Interviewer: The target is a DUF503 domain-containing protein from the Terrabacteria group, and the binder is an antibody Fv.

The target sequence: MVIGVCTLELSLPAATSLKDKRQVIKSLMARLRNEFNISVAEVGAQDQKQWAVVGVACVSSDRDYAHGLLSHVVNWVQHNRLDCDLADYQVQIM

The starting antibody: VH: QVQLVQSGAEVKKPGASVKVSCKASGYFFLSSYMNWMRQAPGQGLEWMGWIEPQDDEPTYADKFQGRVTFTLDTSISTAYMELSRLRSDDTAVYYCARSHLYVIYPYLTYWGQGTLVTVSS VL: DVVMTQSPLSLPVTLGQPASISCRSSQSLVDSNGISNLHWYLQKPGQSPQLLIYLALDRQSGVPDRFSGSGSGTDFTLKISRVEAEDVGVYYCMQSIQLPFTFGQGTKLEIK

Folding the sequences together gives this model.
Amino acid sequence: MVIGVCTLELSLPAATSLKDKRQVIKSLMARLRNEFNISVAEVGAQDQKQWAVVGVACVSSDRDYAHGLLSHVVNWVQHNRLDCDLADYQVQIM
Amino acid sequence: QVQLVQSGAEVKKPGASVKVSCKASGYFFLSSYMNWMRQAPGQGLEWMGWIEPQDDEPTYADKFQGRVTFTLDTSISTAYMELSRLRSDDTAVYYCARSHLYVIYPYLTYWGQGTLVTVSS
Amino acid sequence: DVVMTQSPLSLPVTLGQPASISCRSSQSLVDSNGISNLHWYLQKPGQSPQLLIYLALDRQSGVPDRFSGSGSGTDFTLKISRVEAEDVGVYYCMQSIQLPFTFGQGTKLEIK
Repeated sequence: MVIGVCTLELSLPAATSLKDKRQVIKSLMARLRNEFNISVAEVGAQDQKQWAVVGVACVSSDRDYAHGLLSHVVNWVQHNRLDCDLADYQVQIM
Repeated sequence: QVQLVQSGAEVKKPGASVKVSCKASGYFFLSSYMNWMRQAPGQGLEWMGWIEPQDDEPTYADKFQGRVTFTLDTSISTAYMELSRLRSDDTAVYYCARSHLYVIYPYLTYWGQGTLVTVSS
Repeated sequence: DVVMTQSPLSLPVTLGQPASISCRSSQSLVDSNGISNLHWYLQKPGQSPQLLIYLALDRQSGVPDRFSGSGSGTDFTLKISRVEAEDVGVYYCMQSIQLPFTFGQGTKLEIK
């Protein structure tokens, strides 16, 4: 059994309030849950209006499958302009 | 785009101090440890320690304990390394590097361009 | 401290040929989750180090697939399937199982 973990660091330079940021991040996470078989939550920078850290997890029997799934998640976030930018990410398979 | 930009080269006499800056951009500054390494001319890499932004609590490698100080200025996303009582064998390129806070396994991801510190009499 | 030993220290290679670099640690780098806390860096001439492989096996974003890492425990290998001119530099392994983080001595890869 392997666990795939992805940390997404998001920049929201246009956000003017915490309420604006929360709406963008909630929408992003809802879209990710619909597109992928994953668990997703905001895990850091919750009090920042222009930053968010989102964690993504999956379980698999196969390391390559977990890595591929999380690579698709990252790719999807990079190519969707949902009022945020992907500043950095990390993928770790355990 | 993550960038770490360090201050310029320095020439110092033995016994002096040096303070190297590392300005971060393109990421949430408080989401990462800032690490410091050095590399003497023609030599390998040596980790000097790190500082966690939220606690302002540095960890120093034993070799540097008592001579090195790490500080942060979060208002300008800048880390500082100060090395005191310089010796000629402190001549090296000094690097800052990021390691992520919100990951299971932290390691050095992005490095600054390096700052040459030359200590000569 | 964990001692990291690289072999060879100098590696002349013909363009297009494979290269292999070994790294050994003085103690196991495997944590309680079974993950080897070993990373590979390339320092190109006149540049700062850049991450190639993390956690022994995984390529950093933007690193070509001709680079691969293998090994577990105390013995690790970095392989380059076909060496290109841009691969010239000094390769370092680093452990992060415990502080202080420690590096191997470096392997200088040159085109012969």

Where do they meet?

Designer: Mostly on the target's strands, especially from Asp88 to Met94, with Glu9 and the helix residue Arg63 also involved. Numbering runs sequentially along each chain. All structures and binding effects here are computed, not measured.

Interviewer: In CDR-H3, heavy-chain His100 hydrogen-bonds to target Asp88 and rests against Gln90. Would H100A be a step backward?

Designer: No, the prediction is more like standing still, so the baseline stays. Alanine keeps the Gln90 contact, while the Asp88 bond and heavy-chain Phe28's backbone bond to target Glu9 disappear, apparently at little net cost.

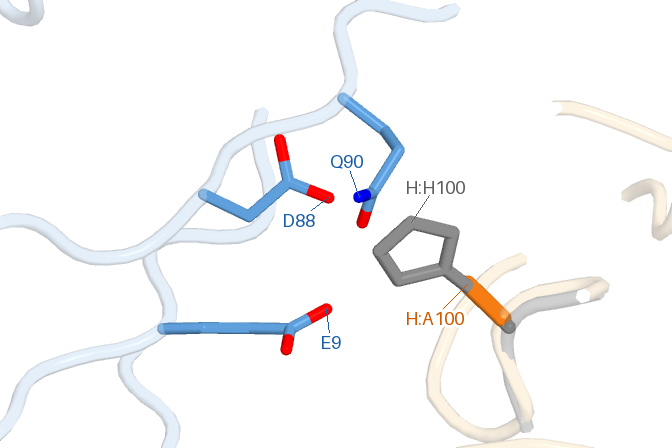
Heavy-chain H100A, with the old side chain gray, the new one orange, and target Glu9, Asp88 and Gln90 blue. In every panel, a dashed line is a polar contact in that particular model; the discussion ignores those that don't recur across predictions.

Interviewer: Heavy-chain Tyr27 grazes target Glu9 and Trp51. Heavy-chain Tyr105 lies against target Gln92 and Met94, bonding to Gln92 through its backbone, and light-chain Tyr54 hydrogen-bonds to target Val91's backbone. If built, would heavy-chain Y27R+Y105V with light-chain Y54N beat the baseline?

Designer: Probably not; it is predicted to fall far short, with no reliable bound arrangement. Losing three aromatic rings may strip away packing, but no single replacement can be blamed.

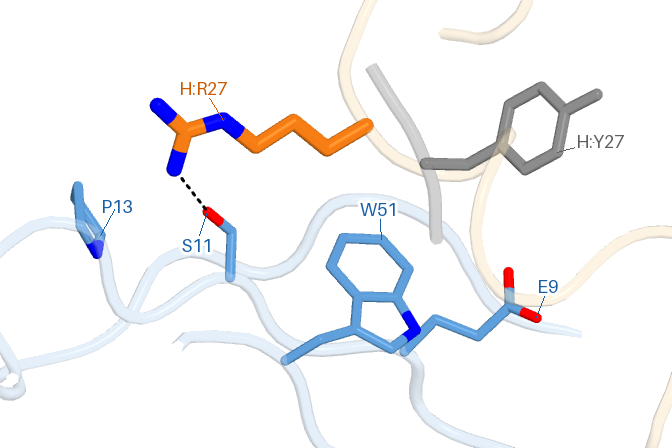
Heavy-chain Y27R near target Glu9, Ser11, Pro13 and Trp51.

Interviewer: In CDR-L1, light-chain Ile35 leans on target Met94. Does I35V gain or lose affinity?

Designer: It gains predicted affinity and becomes the baseline. Valine still meets Met94, so the contacts don't explain the gain; perhaps the smaller side chain fits more easily.

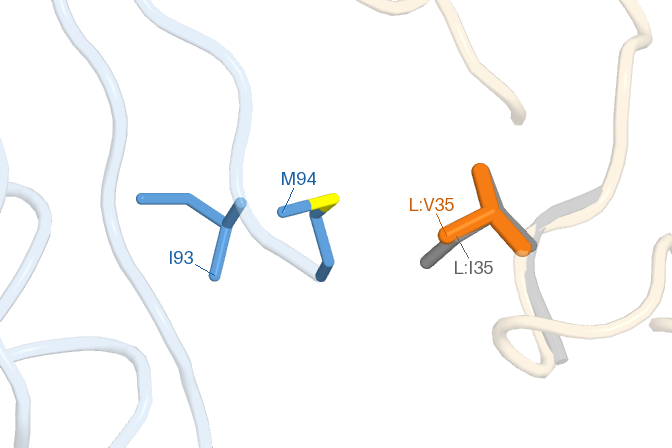
Light-chain I35V beside target Ile93 and Met94.

Interviewer: Light-chain Tyr54, a framework residue, sits against target Val91 and bonds to its backbone. Where does Y54F land relative to the baseline?

Designer: Far below it, as modelled. Without the hydroxyl the bond is gone and the ring only brushes Val91; heavy-chain His100 also loses a bond to target Gln90. The hydroxyl probably anchors the ring to this strand.

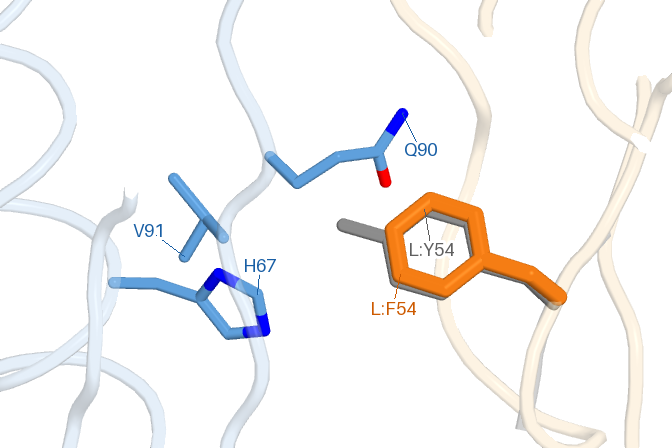
Light-chain Y54F with target His67, Gln90 and Val91.

Interviewer: In the current baseline, heavy-chain His100 hydrogen-bonds to both target Asp88 and Gln90. Would H100A be a setback here?

Designer: No, predicted binding holds level, and histidine stays. Alanine touches only Gln90, and heavy-chain Phe28 and Tyr107 lose their bonds to target Glu9 and Gln90. This polar network seems to contribute little overall.

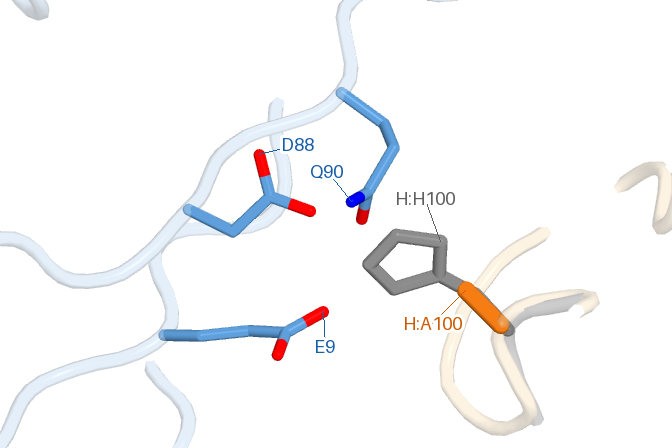
Heavy-chain H100A near target Glu9, Asp88 and Gln90.

Interviewer: In CDR-L2, light-chain Ser61 hydrogen-bonds to target Tyr89. Assuming S61A were built, would it beat the baseline?

Designer: Probably not; they are expected to be even, so serine remains. Alanine hardly reaches Tyr89. The lost bond may be worth little more than bonding to water.

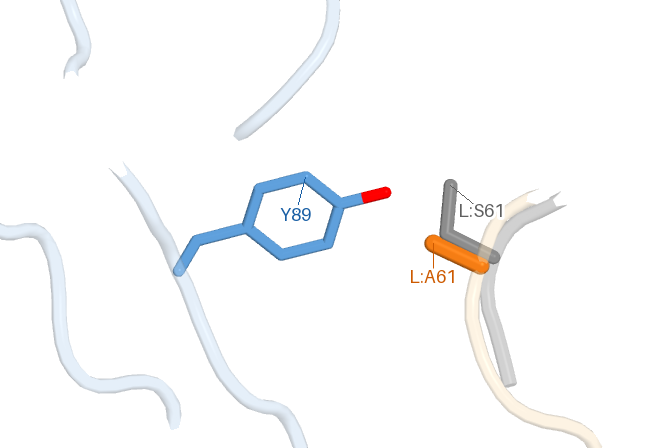
Light-chain S61A beside target Tyr89.

Interviewer: Heavy-chain Pro53, in CDR-H2, has no consistent target contact. Does P53V gain or lose affinity?

Designer: It gains computed affinity and is carried forward. Valine makes no steady contact either, so the effect may be indirect, perhaps from freeing the loop of proline's constraint.

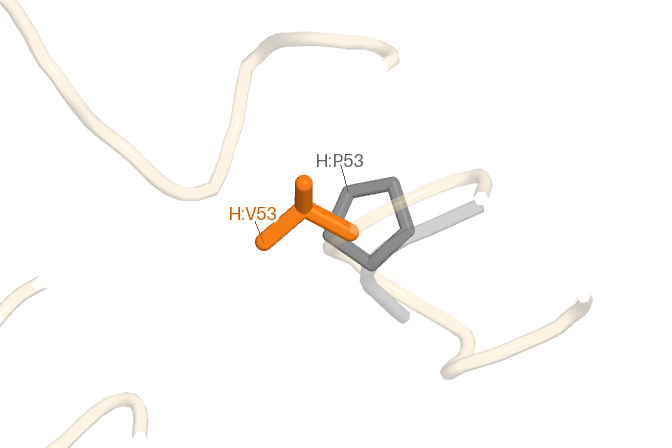
Heavy-chain P53V, with no target residue close enough to show.

Interviewer: Nearby, heavy-chain Asp55 also lacks a steady target contact. Where does D55E land?

Designer: On par in the predictions, leaving the baseline unchanged. Glutamate keeps the charge and finds no lasting partner. Heavy-chain His100 loses its bond to target Gln90, again apparently cheaply.

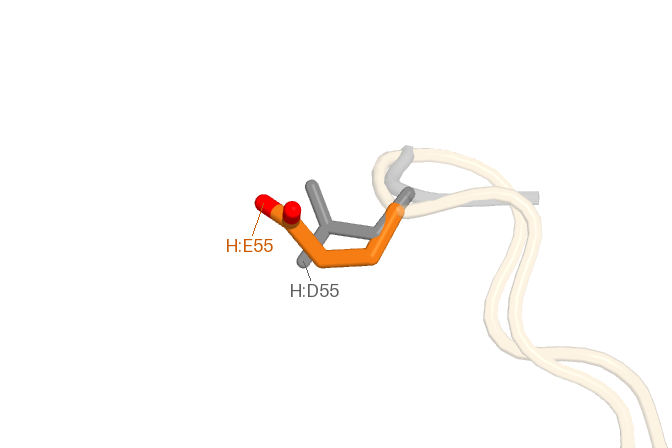
Heavy-chain D55E, with no target residue in view.

Interviewer: In CDR-L2, light-chain Asp58 forms a salt bridge with target Arg63. Would D58E be a step backward?

Designer: Yes, predicted binding worsens, although glutamate keeps the bridge and adds a hydrogen bond to target His67. Holding the longer, more flexible side chain in place may cost more than that bond returns.

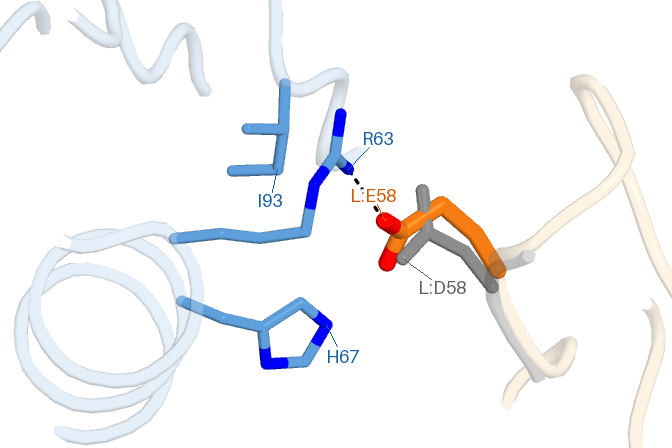
Light-chain D58E with target Arg63, His67 and Ile93.

Interviewer: Light-chain Asn33, in CDR-L1, just brushes target Met94. Would an N33P variant outdo the baseline?

Designer: Probably not; it is modelled as much weaker. Proline brushes Met94 too, so contacts offer no explanation. Its ring restricts the backbone and removes an amide hydrogen, which could distort the loop.

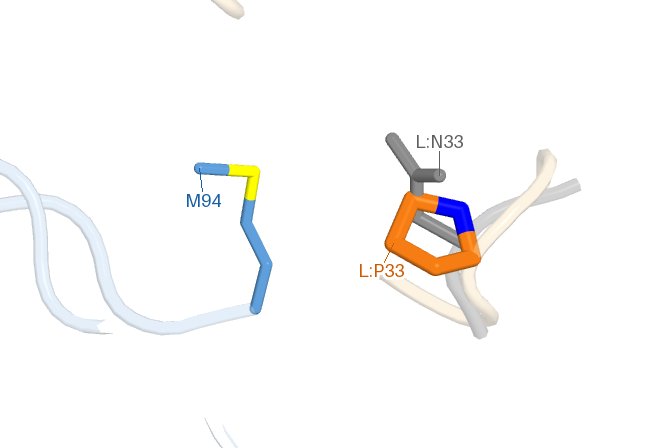
Light-chain N33P beside target Met94.

Interviewer: Heavy-chain Tyr107 and Tyr110 hydrogen-bond to target Gln90 and Asp88 respectively, and light-chain Leu55 rests on target Gln92. Does heavy-chain Y107G+Y110R with light-chain L55M gain or lose affinity?

Designer: It loses a great deal of predicted affinity, and no convincing complex emerges. Glycine might loosen CDR-H3, and arginine might not reproduce tyrosine's fit against Asp88, but the effects cannot be separated.

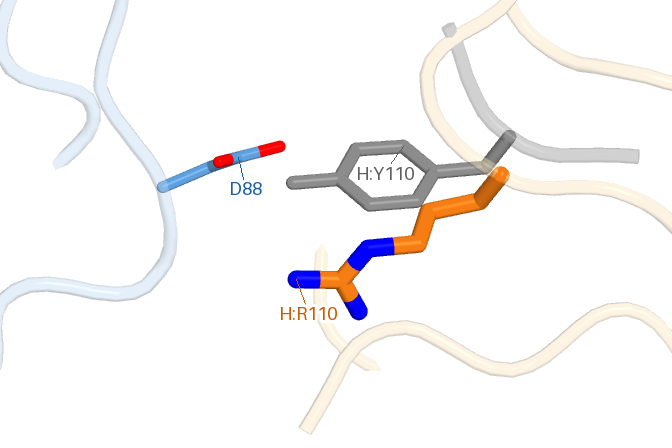
Heavy-chain Y110R beside target Asp88.

Interviewer: In CDR-H3, heavy-chain Val103 presses against target Gln90. Where does V103Q land?

Designer: Far below the baseline, by prediction. Glutamine keeps that contact and adds a hydrogen bond to target Gln92. However, heavy-chain Tyr102 loses its backbone bond to target Thr7, and heavy-chain His100 its packing against target Asp88. The longer side chain plausibly shifts the loop out of position.

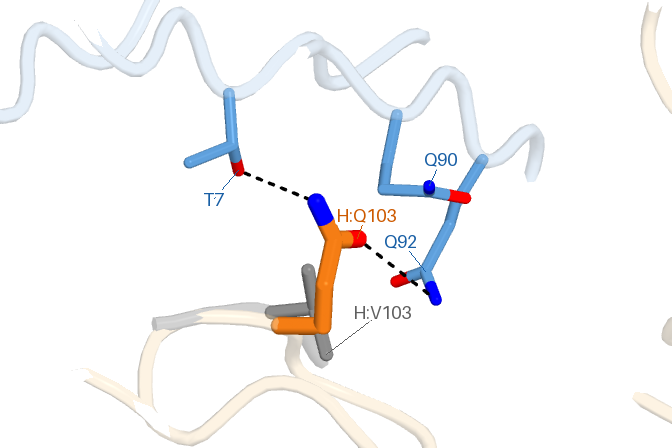
Heavy-chain V103Q with target Thr7, Gln90 and Gln92.

Interviewer: Heavy-chain Ser31 hydrogen-bonds to target Glu9, heavy-chain Tyr105 engages target Gln92 and Met94, and light-chain Val35 meets that same methionine. Would heavy-chain S31K+Y105N with light-chain V35Y set the binder back?

Designer: Yes, predicted binding worsens sharply, with no dependable placement on the target. Removing one ring beside Met94 and inserting another from a different loop may spoil the fit, though the lysine could also contribute.

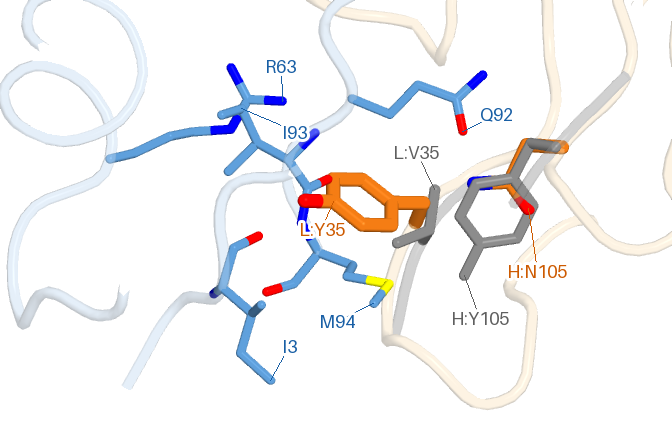
Light-chain V35Y and heavy-chain Y105N, laid onto the earlier design's pose, with target Arg63, Gln92, Ile93 and Met94.

Interviewer: With heavy-chain Val53 present, heavy-chain His100 hydrogen-bonds to target Glu9, Asp88 and Gln90. Built on this baseline, would H100A beat it?

Designer: Most likely, yes; predicted binding improves, and alanine is kept. It touches only Gln90, while heavy-chain Ser31 and Tyr107 lose their bonds to target Glu9 and Gln90. Those losses don't explain a gain. Since the same replacement is neutral on two earlier baselines, its benefit seems to depend on the surrounding loops.

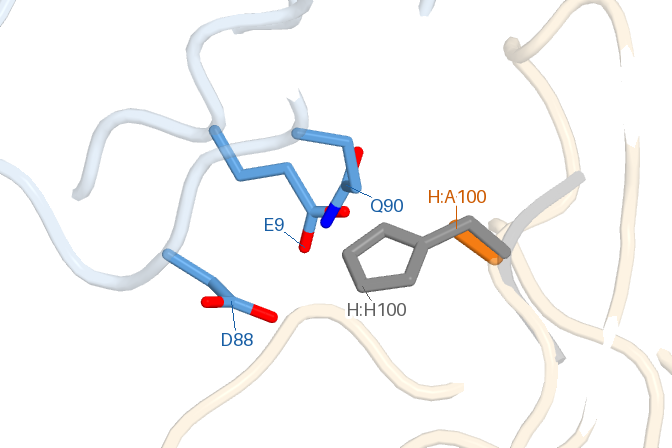
Heavy-chain H100A with target Glu9, Asp88 and Gln90.

Interviewer: Heavy-chain Ile104 nestles against target Val5 and Met94, and its backbone bonds to target Gln92. Heavy-chain Tyr110 and light-chain Tyr54 bond to target Asp88 and Val91 respectively. Where does heavy-chain I104S+Y110H with light-chain Y54A land?

Designer: Far below the baseline in predicted binding, without a trustworthy bound structure. Losing the light-chain hydroxyl is already costly in Y54F, and shrinking the other two side chains may add to the damage.

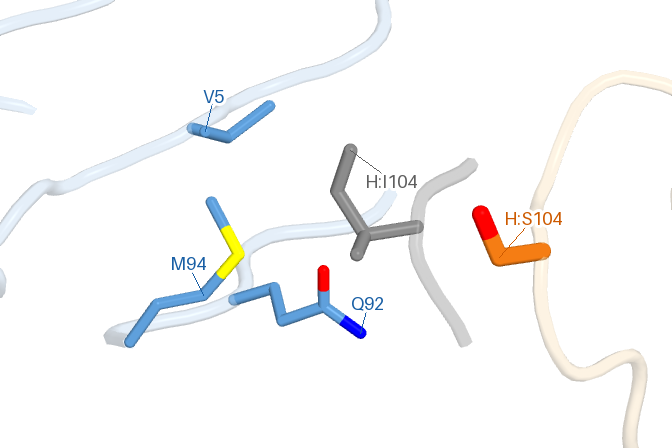
Heavy-chain I104S with target Val5, Gln92 and Met94.

Interviewer: Heavy-chain Tyr27 skims target Glu9 and Trp51, light-chain Val35 touches target Met94, and light-chain Asp58 pairs with target Arg63. Does heavy-chain Y27F with light-chain V35I+D58E gain or lose affinity?

Designer: Computed affinity drops steeply. Those contacts persist, and glutamate also engages target His67. But heavy-chain Val2 slips off target Asp88, and light-chain Asn33 and Leu57 lose their packing against target Met94 and Arg63. Both light-chain choices are disfavored in single comparisons, so they probably contribute; Y27F's share is unknown.

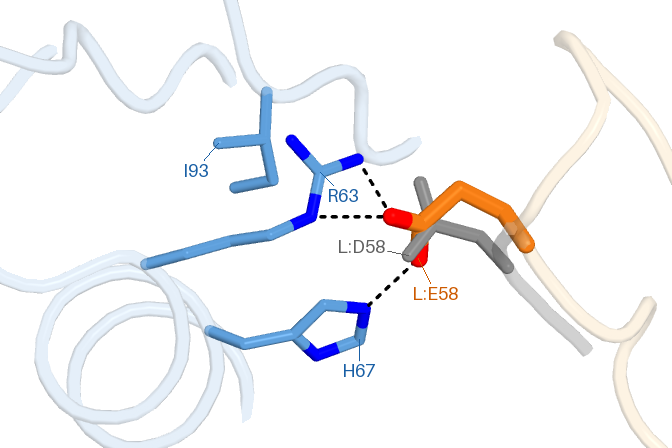
Light-chain D58E near target Arg63, His67 and Ile93.

Interviewer: Heavy-chain Leu30 in CDR-H1, heavy-chain Asp55 and light-chain Phe101 in CDR-L3 all lack steady target contacts. Would heavy-chain L30G+D55E with light-chain F101W be a step backward?

Designer: No, a predicted step forward, and all three are kept. None gains a steady contact, so I would suspect loop shape or packing between the chains. D55E alone is neutral on an earlier baseline, and no single replacement can take the credit.

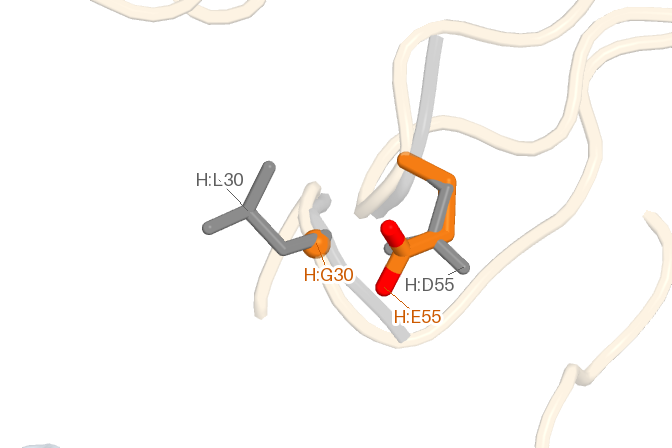
Heavy-chain L30G+D55E, with no target residue near enough to draw.

Interviewer: Which variant is best overall?

Designer: That one, with far better predicted binding than the start. It carries heavy-chain L30G+P53V+D55E+H100A and light-chain I35V+F101W.

Its sequence: VH: QVQLVQSGAEVKKPGASVKVSCKASGYFFGSSYMNWMRQAPGQGLEWMGWIEVQEDEPTYADKFQGRVTFTLDTSISTAYMELSRLRSDDTAVYYCARSALYVIYPYLTYWGQGTLVTVSS VL: DVVMTQSPLSLPVTLGQPASISCRSSQSLVDSNGVSNLHWYLQKPGQSPQLLIYLALDRQSGVPDRFSGSGSGTDFTLKISRVEAEDVGVYYCMQSIQLPWTFGQGTKLEIK

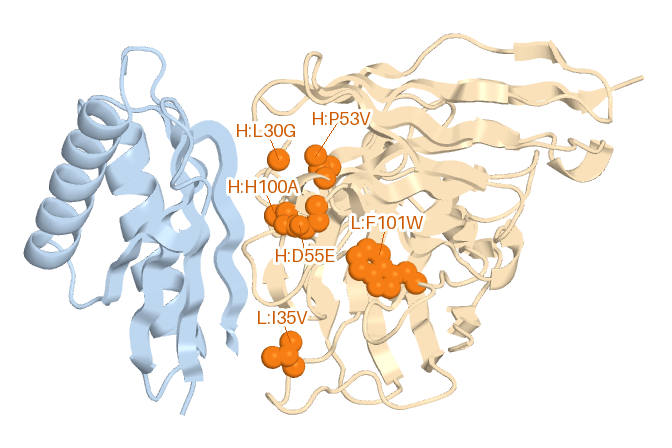
The whole final complex, with the target pale blue, the binder pale orange, and side chains that differ from the start as orange spheres.

Interviewer: What does this target want from a binder?

Designer: The predictions favor a CDR-H3 that grips the strands through backbone hydrogen bonds: heavy-chain Tyr102 to target Thr7, and heavy-chain Ile104 and Tyr105 to target Gln92, with compact heavy-chain Val103 between. Target Met94 suits hydrophobic neighbors, including valine over isoleucine at light-chain 35. Light-chain Tyr54 needs its hydroxyl for target Val91.

Complementary charges flank this core. Heavy-chain Arg98 pairs with target Glu9 and Asp88, the latter also held by heavy-chain Tyr110, while target Arg63 prefers the shorter aspartate at light-chain 58. Side-chain hydrogen bonds from heavy-chain 100 and light-chain 61 look dispensable.

The predictions disfavor proline at light-chain 33, replacing several interface residues when tyrosines are among those lost, and lengthening heavy-chain 103 or light-chain 58, even when that adds a hydrogen bond. They favor preserving the core, trimming selected side chains beside it, and varying loop positions that lack direct contact, such as heavy-chain 53.